# Substitutions in an antibody against a bacterial phospholipid-binding protein

The target was a bacterial phospholipid-binding protein of the PBP family, possibly just one domain of it. The site, approached by an antibody Fv, consisted mostly of loops with a few strand residues.

Target sequence: MLISSNGITNGKIEDCFGGRGKDFNENGVSTYSLPVTITDVPTGTVSFALVLEDKDAYPVTGGFTWIHWLAANITRTELAENESQTAHDFIQGCNSWTSIQGNNQSKELSCFYGGMAPPDQAHIYELHVYALDHLLELQTGFFLNELFRAMDGHILAQASLKGTYEKI

Starting antibody: VH: QVQLQQSGPELVRPGASVKMSCKASGYTFTSYSMHWVKQRPGQALEWIGMIRPRSGETTLNQKFRGKATLNVDKSSNTAYMQLSSLTSEDSAVYYCAREDLRLDYWGQGTTLTVSS VL: DIQMTQSPASLSASVGETVTITCRASENIRKSLTWYQQKQGKSPQLLVYNADSLAEGVPSRFSGSGSGTQFSLKINSLQPEDFGGYFCQHFDIGLATFGGGTKLEVK

Computed backbone of the complex, before any changes:
């Protein structure tokens, strides 16, 4: 299984997908989600889940990765730009802006893609995609732990894509 | 815009071999598996097998092992199926179909008639 | 291997009637069932996937249901263009299996 994104050119995430873009929610979090294309999918795949995370946030957060996007029950192999805000055919989980370190932002604003915003230096962001043999029994607003428990025993393949985003 | 254009009708004698084609357009050929399906007149669909164009890896229904051989030509975006040792039981319409989580696009079919 | 048993094999109905076609799996396949429509002399076309999701452009008079081993395709208020063949299908890892088909004929 392979994943790609037209939002990542030569390993660099384009400005519009993060804090140097122009699409923000009312709390100043970037909202314009990356496009995703999934190819060479295992036969028997019913759905996908994705996790976008920033492990380079660890020094800033004091030991935590930053979750930028959780999505599940995706039943197609292509997501266009900004589908976090515009699509209605998959479910989304909470990003890390719901945390104390994210100022306890509401699930109404934080169950979507939150764009790249490295405060100290360029960070490497990781998009993980999981091919699953069924639809997950989850509701909008799920957390990362609930996603992994629901996926356990049902992952047919996984793939990862990395991209850098410069300090804002 | 996704199109699967299959080769024309074939009339062959028993014991011969035939090679039919499925030309893909409107998508990245190497990114999706191609399936082959048999349908005798008035009968059910029967899965023959599939090929992954990027690797050339094939999976066949046990019933078609030794009967069907699947290949691709990546430069022409074309999948091929060869059927060998033909009998009247091989007289059918043969479809190619693209896998994108399900068989979302099908060719128009190739009619094979095996007649003595 | 998983077997798909489809019934009835043929069905006669009039325009405006409601019909139901069934498909049984030999094992629990959850919702991994696809329905195809094949009009006479044509190739199959995707109709329903994941047991109950309509493919793009499919009229709302079609509906799929079921989970586990029992699945149904329902066609409300039959139209003249709905007559033809219907097939269920399941993907297992490395395999595809079709049901025996249902021929829907005008009465």

Numbering is sequential along each chain shown. The site comprised the target's D40–T45 and T75–E78 loops, loop residues H134 and L135, and strand residues L2, T39, V46 and F48. All structures and binding effects described here, however plausible, are computed predictions rather than measurements.

## Step 1: light-chain Y49F + G94S

With light-chain Y49F + G94S, the modelled interface improved, making this the best design so far. Framework position 49 lost its hydroxyl but still only grazed the target's T75. In CDR-L3, G94 had brushed the target's T43, while serine made no consistent contact. These contacts did not explain the gain.

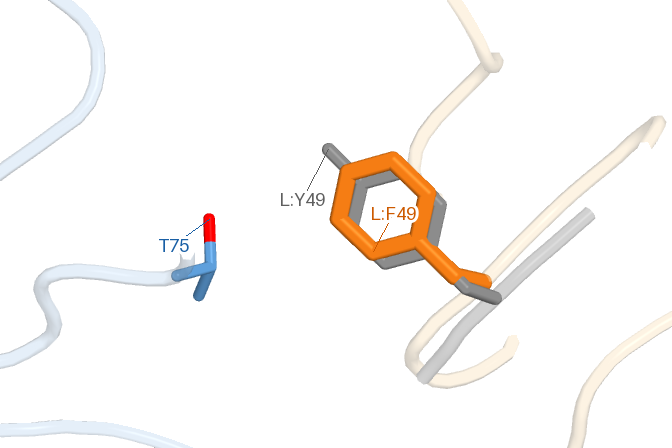
Light-chain Y49F near the target's T75, with the old side chain gray, the new one orange and target residues blue. In every panel, a dashed line is a polar contact in that particular model; a bond that most other predictions lack is treated as absent in the text.

## Step 2: heavy-chain L101N + light-chain N50H + F91L

The modelled interface deteriorated sharply with heavy-chain L101N + light-chain N50H + F91L, and no reliable pose emerged. L101, in CDR-H3, had nestled against the target's T45, F48 and T75–T77, a surface that polar asparagine probably suited poorly. F91 had rested on the target's T43, whereas N50 had been peripheral.

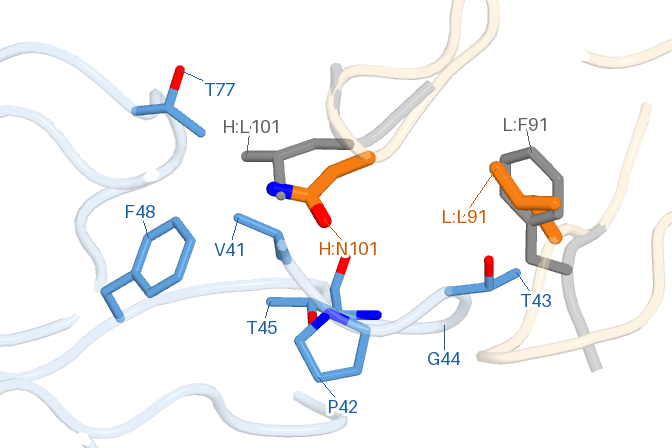
Heavy-chain L101N and light-chain F91L overlaid on the earlier pose, near the target's V41–T45, F48 and T77.

## Step 3: heavy-chain E99Y + light-chain R30N + F91R

Heavy-chain E99Y + light-chain R30N + F91R made the modelled interface deteriorate badly, leaving the placement uncertain. E99 had hydrogen-bonded to the target's T43, and R30, in CDR-L1, to its H134. Arginine at 91 also put a charge where an aromatic ring had met T43, possibly a costly exchange.

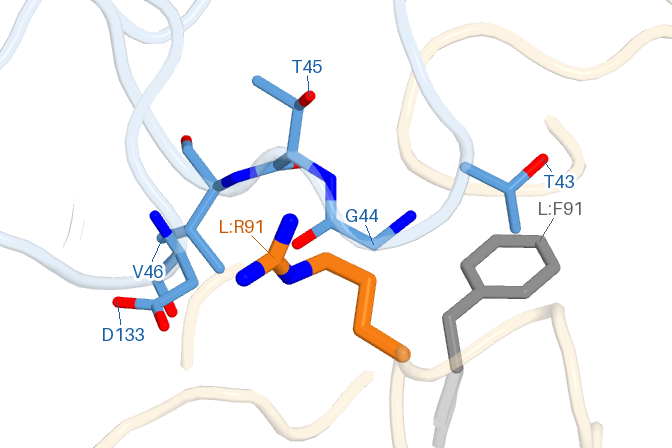
Light-chain F91R overlaid on the earlier pose, near the target's T43–V46 and D133.

## Step 4: heavy-chain R102Y + light-chain R30L + F49W

A large deterioration of the modelled interface followed heavy-chain R102Y + light-chain R30L + F49W, with no dependable pose. R102 had hydrogen-bonded to the target's T75 backbone, which tyrosine might not have reached. Leucine could not reproduce R30's side-chain hydrogen bonding, and tryptophan added framework bulk.

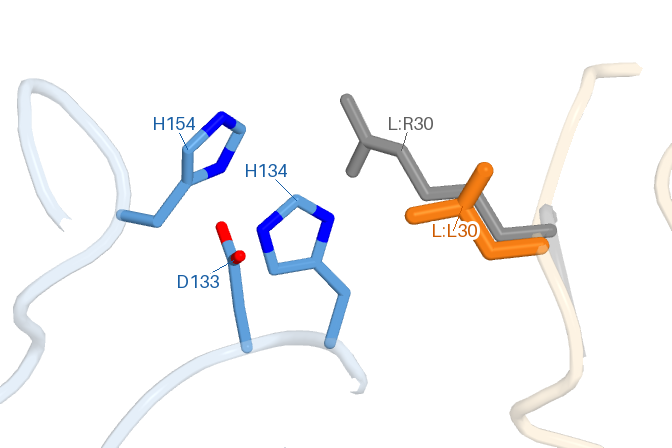
Light-chain R30L overlaid on the earlier pose, near the target's D133, H134 and H154.

## Step 5: heavy-chain S31I + R102Q + light-chain F49L

With heavy-chain S31I + R102Q + light-chain F49L, the modelled interface deteriorated greatly and its geometry became uncertain. S31, in CDR-H1, had lain against the target's T39 and formed a backbone-to-backbone hydrogen bond with D40. Branched isoleucine may have crowded that approach, while glutamine offered less reach than R102.

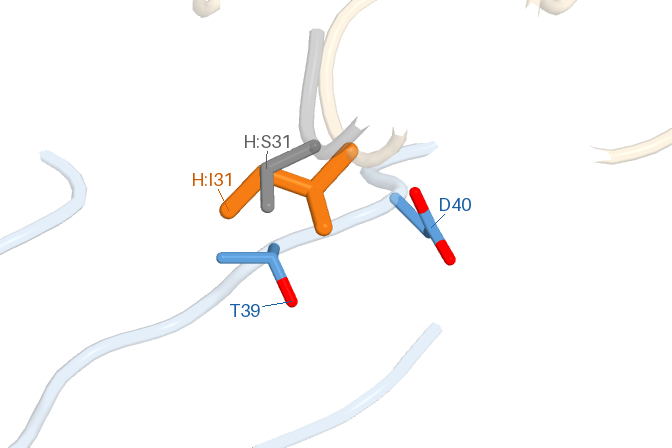
Heavy-chain S31I overlaid on the earlier pose, beside the target's T39 and D40.

## Step 6: heavy-chain E99D + light-chain F49I + F91L

Heavy-chain E99D + light-chain F49I + F91L caused a steep deterioration of the modelled interface, without a convincing pose. Both E99 and F91 had contacted the target's T43, so shortening both may have left that loop unsupported.

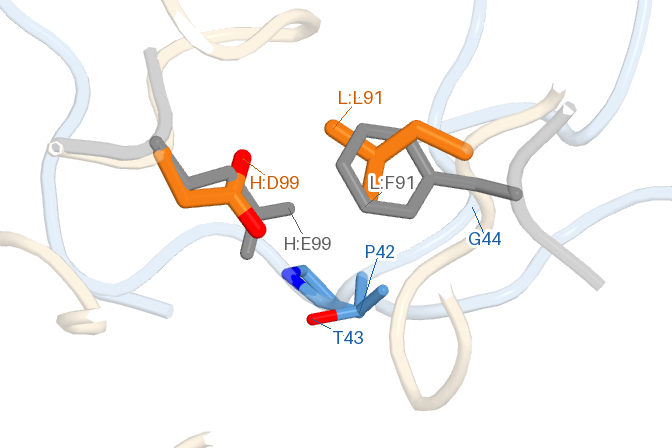
Heavy-chain E99D and light-chain F91L overlaid on the earlier pose, near the target's P42–G44.

## Step 7: heavy-chain S31R + R52G + light-chain F49L

The modelled interface deteriorated severely under heavy-chain S31R + R52G + light-chain F49L, and the antibody could not be placed reliably. Arginine may have been too large for S31's spot beside the target's T39. Glycine removed a CDR-H2 side chain that had skimmed the target's D40–T43.

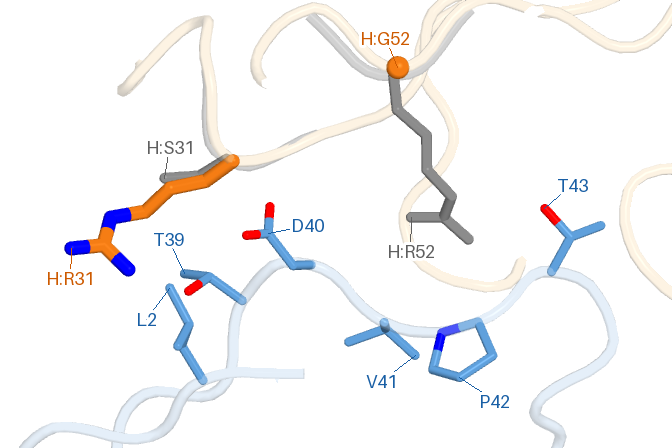
Heavy-chain S31R and R52G overlaid on the earlier pose, near the target's L2 and T39–T43.

## Step 8: heavy-chain R52I + R102S + light-chain R30T

After heavy-chain R52I + R102S + light-chain R30T, the modelled interface deteriorated heavily, with no trustworthy pose. Shorter residues replaced all three arginines, plausibly putting the hydrogen bonds to the target's T75 and H134 out of range.

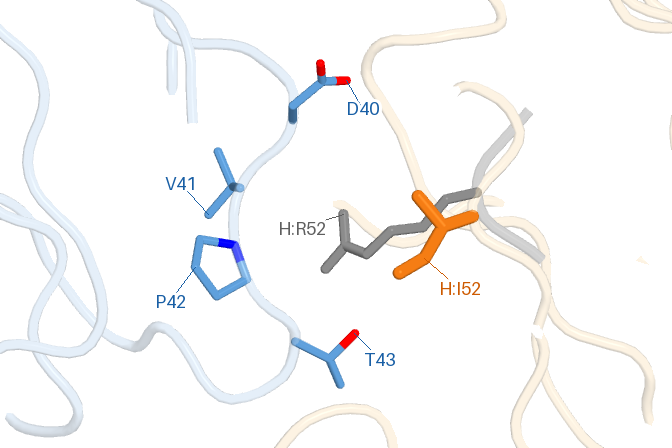
Heavy-chain R52I overlaid on the earlier pose, beside the target's D40–T43.

## Step 9: heavy-chain T30R + L101T

Heavy-chain T30R + L101T brought a major deterioration of the modelled interface and an unresolved pose. T30 had only brushed the target's D40, so the likelier cause was trading L101's extensive packing for a smaller, more polar threonine.

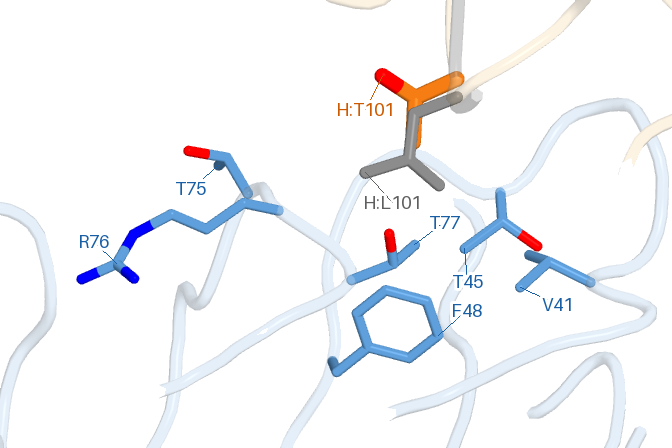
Heavy-chain L101T overlaid on the earlier pose, among the target's V41, T45, F48 and T75–T77.

## Step 10: heavy-chain R52F + R54F + R102K

With heavy-chain R52F + R54F + R102K, the modelled interface deteriorated drastically and no clear pose remained. Phenylalanine could not replace R54's salt bridge to the target's D40. Lysine kept the charge at 102 but lacked arginine's hydrogen-bonding geometry.

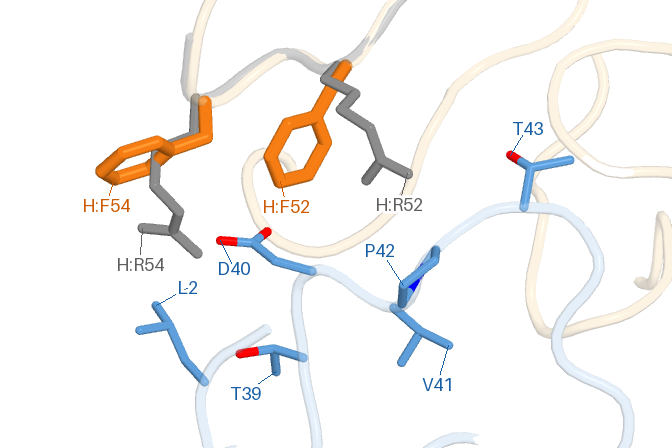
Heavy-chain R52F and R54F overlaid on the earlier pose, near the target's L2 and T39–T43.

## Step 11: heavy-chain E99Y + light-chain R30N + D92T

Heavy-chain E99Y + light-chain R30N + D92T improved the modelled interface and became the best design so far. Where E99 had engaged the target's T43, tyrosine lay against P42 and T43 and hydrogen-bonded to the backbone of P42, G44 and T45. A ring tipped with a hydroxyl plausibly suited this loop's mix of nonpolar surface and exposed backbone.

N30 kept the packing on the target's H134 but lost the hydrogen bond. Light-chain T92 and I93 gained backbone hydrogen bonds to T43, which D92 had merely grazed, and heavy-chain R54 now met the target's L2. Step 3 differed only in having F91R instead of D92T, suggesting that arginine hurt there, threonine helped here, or both.

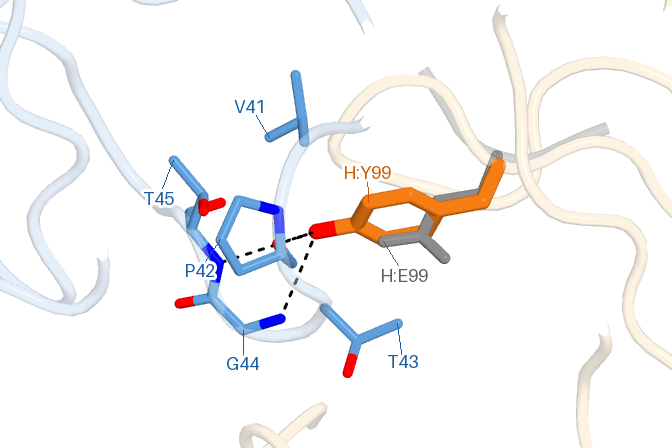
Heavy-chain E99Y beside the target's V41–T45.

## Step 12: heavy-chain D100Y + L101I

The modelled interface deteriorated sharply with heavy-chain D100Y + L101I, leaving no credible pose. Bulky tyrosine may have disrupted D100's hydrogen bond to the target's T77. Isoleucine kept position 101 hydrophobic but moved its branch point, perhaps spoiling the fit.

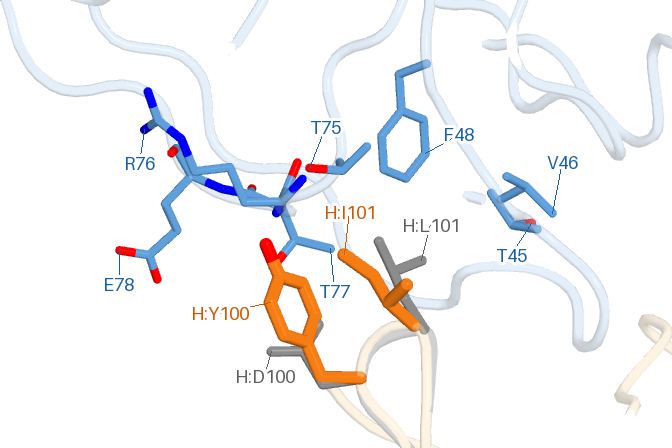
Heavy-chain D100Y and L101I overlaid on the earlier pose, near the target's T45, V46, F48 and T75–E78.

## Step 13: heavy-chain Y99M + light-chain N30G

Heavy-chain Y99M + light-chain N30G led the modelled interface to deteriorate. Methionine still touched the target's T43 but lost tyrosine's P42 packing and hydrogen bonds to the loop backbone. Glycine gave up the H134 contact, so either loss could have mattered.

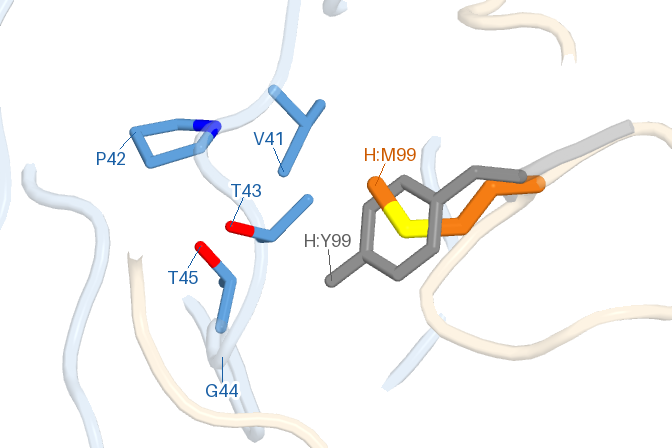
Heavy-chain Y99M beside the target's V41–T45.

## Step 14: heavy-chain L101I + light-chain F91P

A large deterioration of the modelled interface came with heavy-chain L101I + light-chain F91P. Isoleucine kept the target's F48, R76 and T77 and gained V46, but lost V41, T45 and T75. Position 91 made only glancing contacts before and after, yet light-chain T92 and I93 lost their backbone hydrogen bonds to T43, perhaps because proline reshaped CDR-L3.

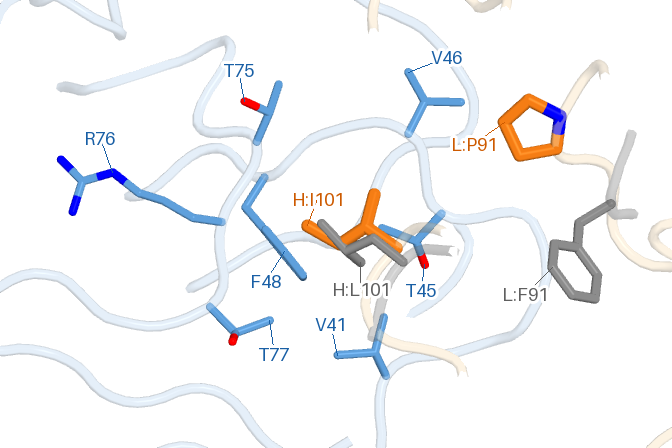
Heavy-chain L101I and light-chain F91P near the target's V41, T45, V46, F48 and T75–T77.

## Step 15: heavy-chain R54H + D100Q + light-chain T92Y

With heavy-chain R54H + D100Q + light-chain T92Y, the modelled interface deteriorated badly and the pose became doubtful. Shorter, mostly neutral histidine was a poor candidate for the salt bridge to the target's D40. The other substitutions enlarged residues that had hydrogen-bonded to its T77 and T43.

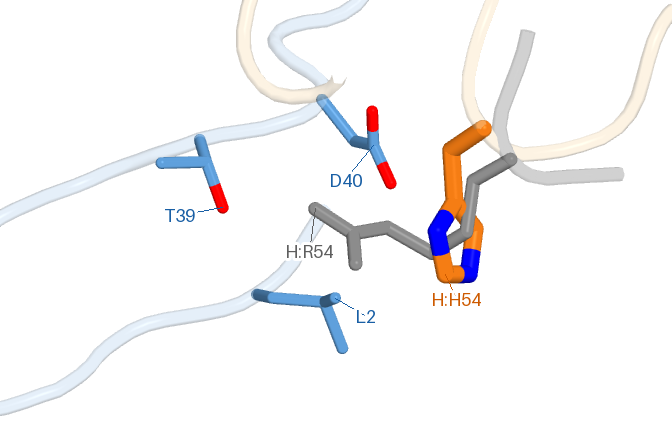
Heavy-chain R54H near the target's L2, T39 and D40.

## Step 16: heavy-chain Y99R + light-chain S32D + F91M

Heavy-chain Y99R + light-chain S32D + F91M made the modelled interface deteriorate severely, with no settled placement. Flexible arginine probably could not mimic tyrosine's fit against the target's P42–T45. Aspartate introduced charge near its hydrophobic V46, and methionine removed the ring at 91.

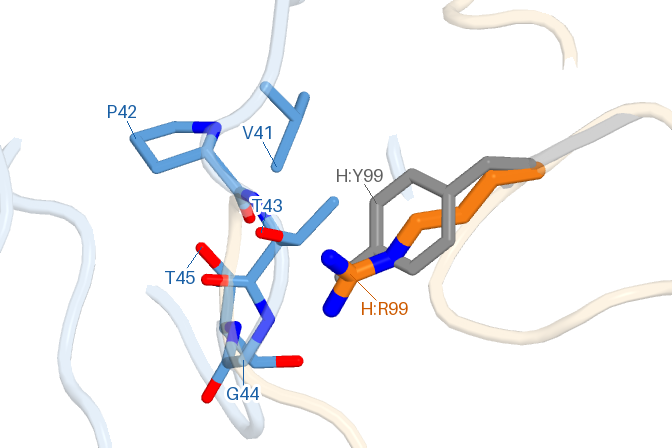
Heavy-chain Y99R overlaid on the earlier pose, beside the target's V41–T45.

## Step 17: heavy-chain T30N + R52S

The modelled interface deteriorated with heavy-chain T30N + R52S. Position 30 grazed the target's D40 either way. R52 had hydrogen-bonded to the target's V41 backbone, whereas short serine only brushed D40, making that lost bond the likelier explanation.

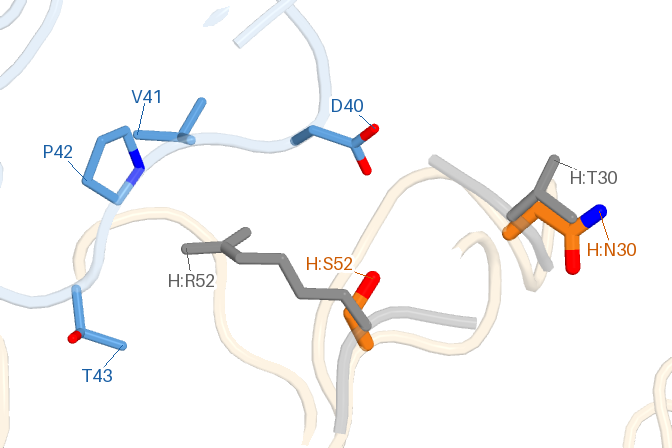
Heavy-chain T30N and R52S near the target's D40–T43.

## The final design

The best design overall came from step 11 and carried heavy-chain E99Y + light-chain R30N + Y49F + D92T + G94S. Its modelled interface was greatly improved over the start, although predicted with only moderate confidence.

Final antibody: VH: QVQLQQSGPELVRPGASVKMSCKASGYTFTSYSMHWVKQRPGQALEWIGMIRPRSGETTLNQKFRGKATLNVDKSSNTAYMQLSSLTSEDSAVYYCARYDLRLDYWGQGTTLTVSS VL: DIQMTQSPASLSASVGETVTITCRASENINKSLTWYQQKQGKSPQLLVFNADSLAEGVPSRFSGSGSGTQFSLKINSLQPEDFGGYFCQHFTISLATFGGGTKLEVK

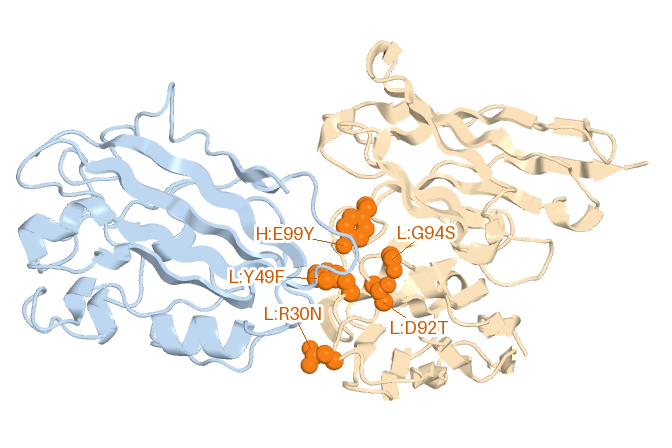
The final complex, with the target pale blue, the antibody pale orange and side chains differing from the start as orange spheres.

## What this target wants from a binder

Since substitutions always came in groups, single-position preferences are inferences. The predictions favored engaging the target's P42–T45 loop with tyrosine at heavy-chain 99 and the backbone of light-chain T92 and I93. They also favored leucine at heavy-chain 101 against the target's V41, T45, F48 and T75–T77, flanked by D100 and R102 for hydrogen bonds to T77 and T75.

Around the target's T39–V41, the favored heavy-chain residues were a small S31, a long R52 reaching the backbone and a positive R54 pairing with D40. Light-chain N30 and K31 added packing on the target's H134 and L135.

The predictions argued against polar or β-branched residues at heavy-chain 101, bulk at heavy-chain 31 or 100, and replacing heavy-chain R52, R54, R102 or light-chain F91.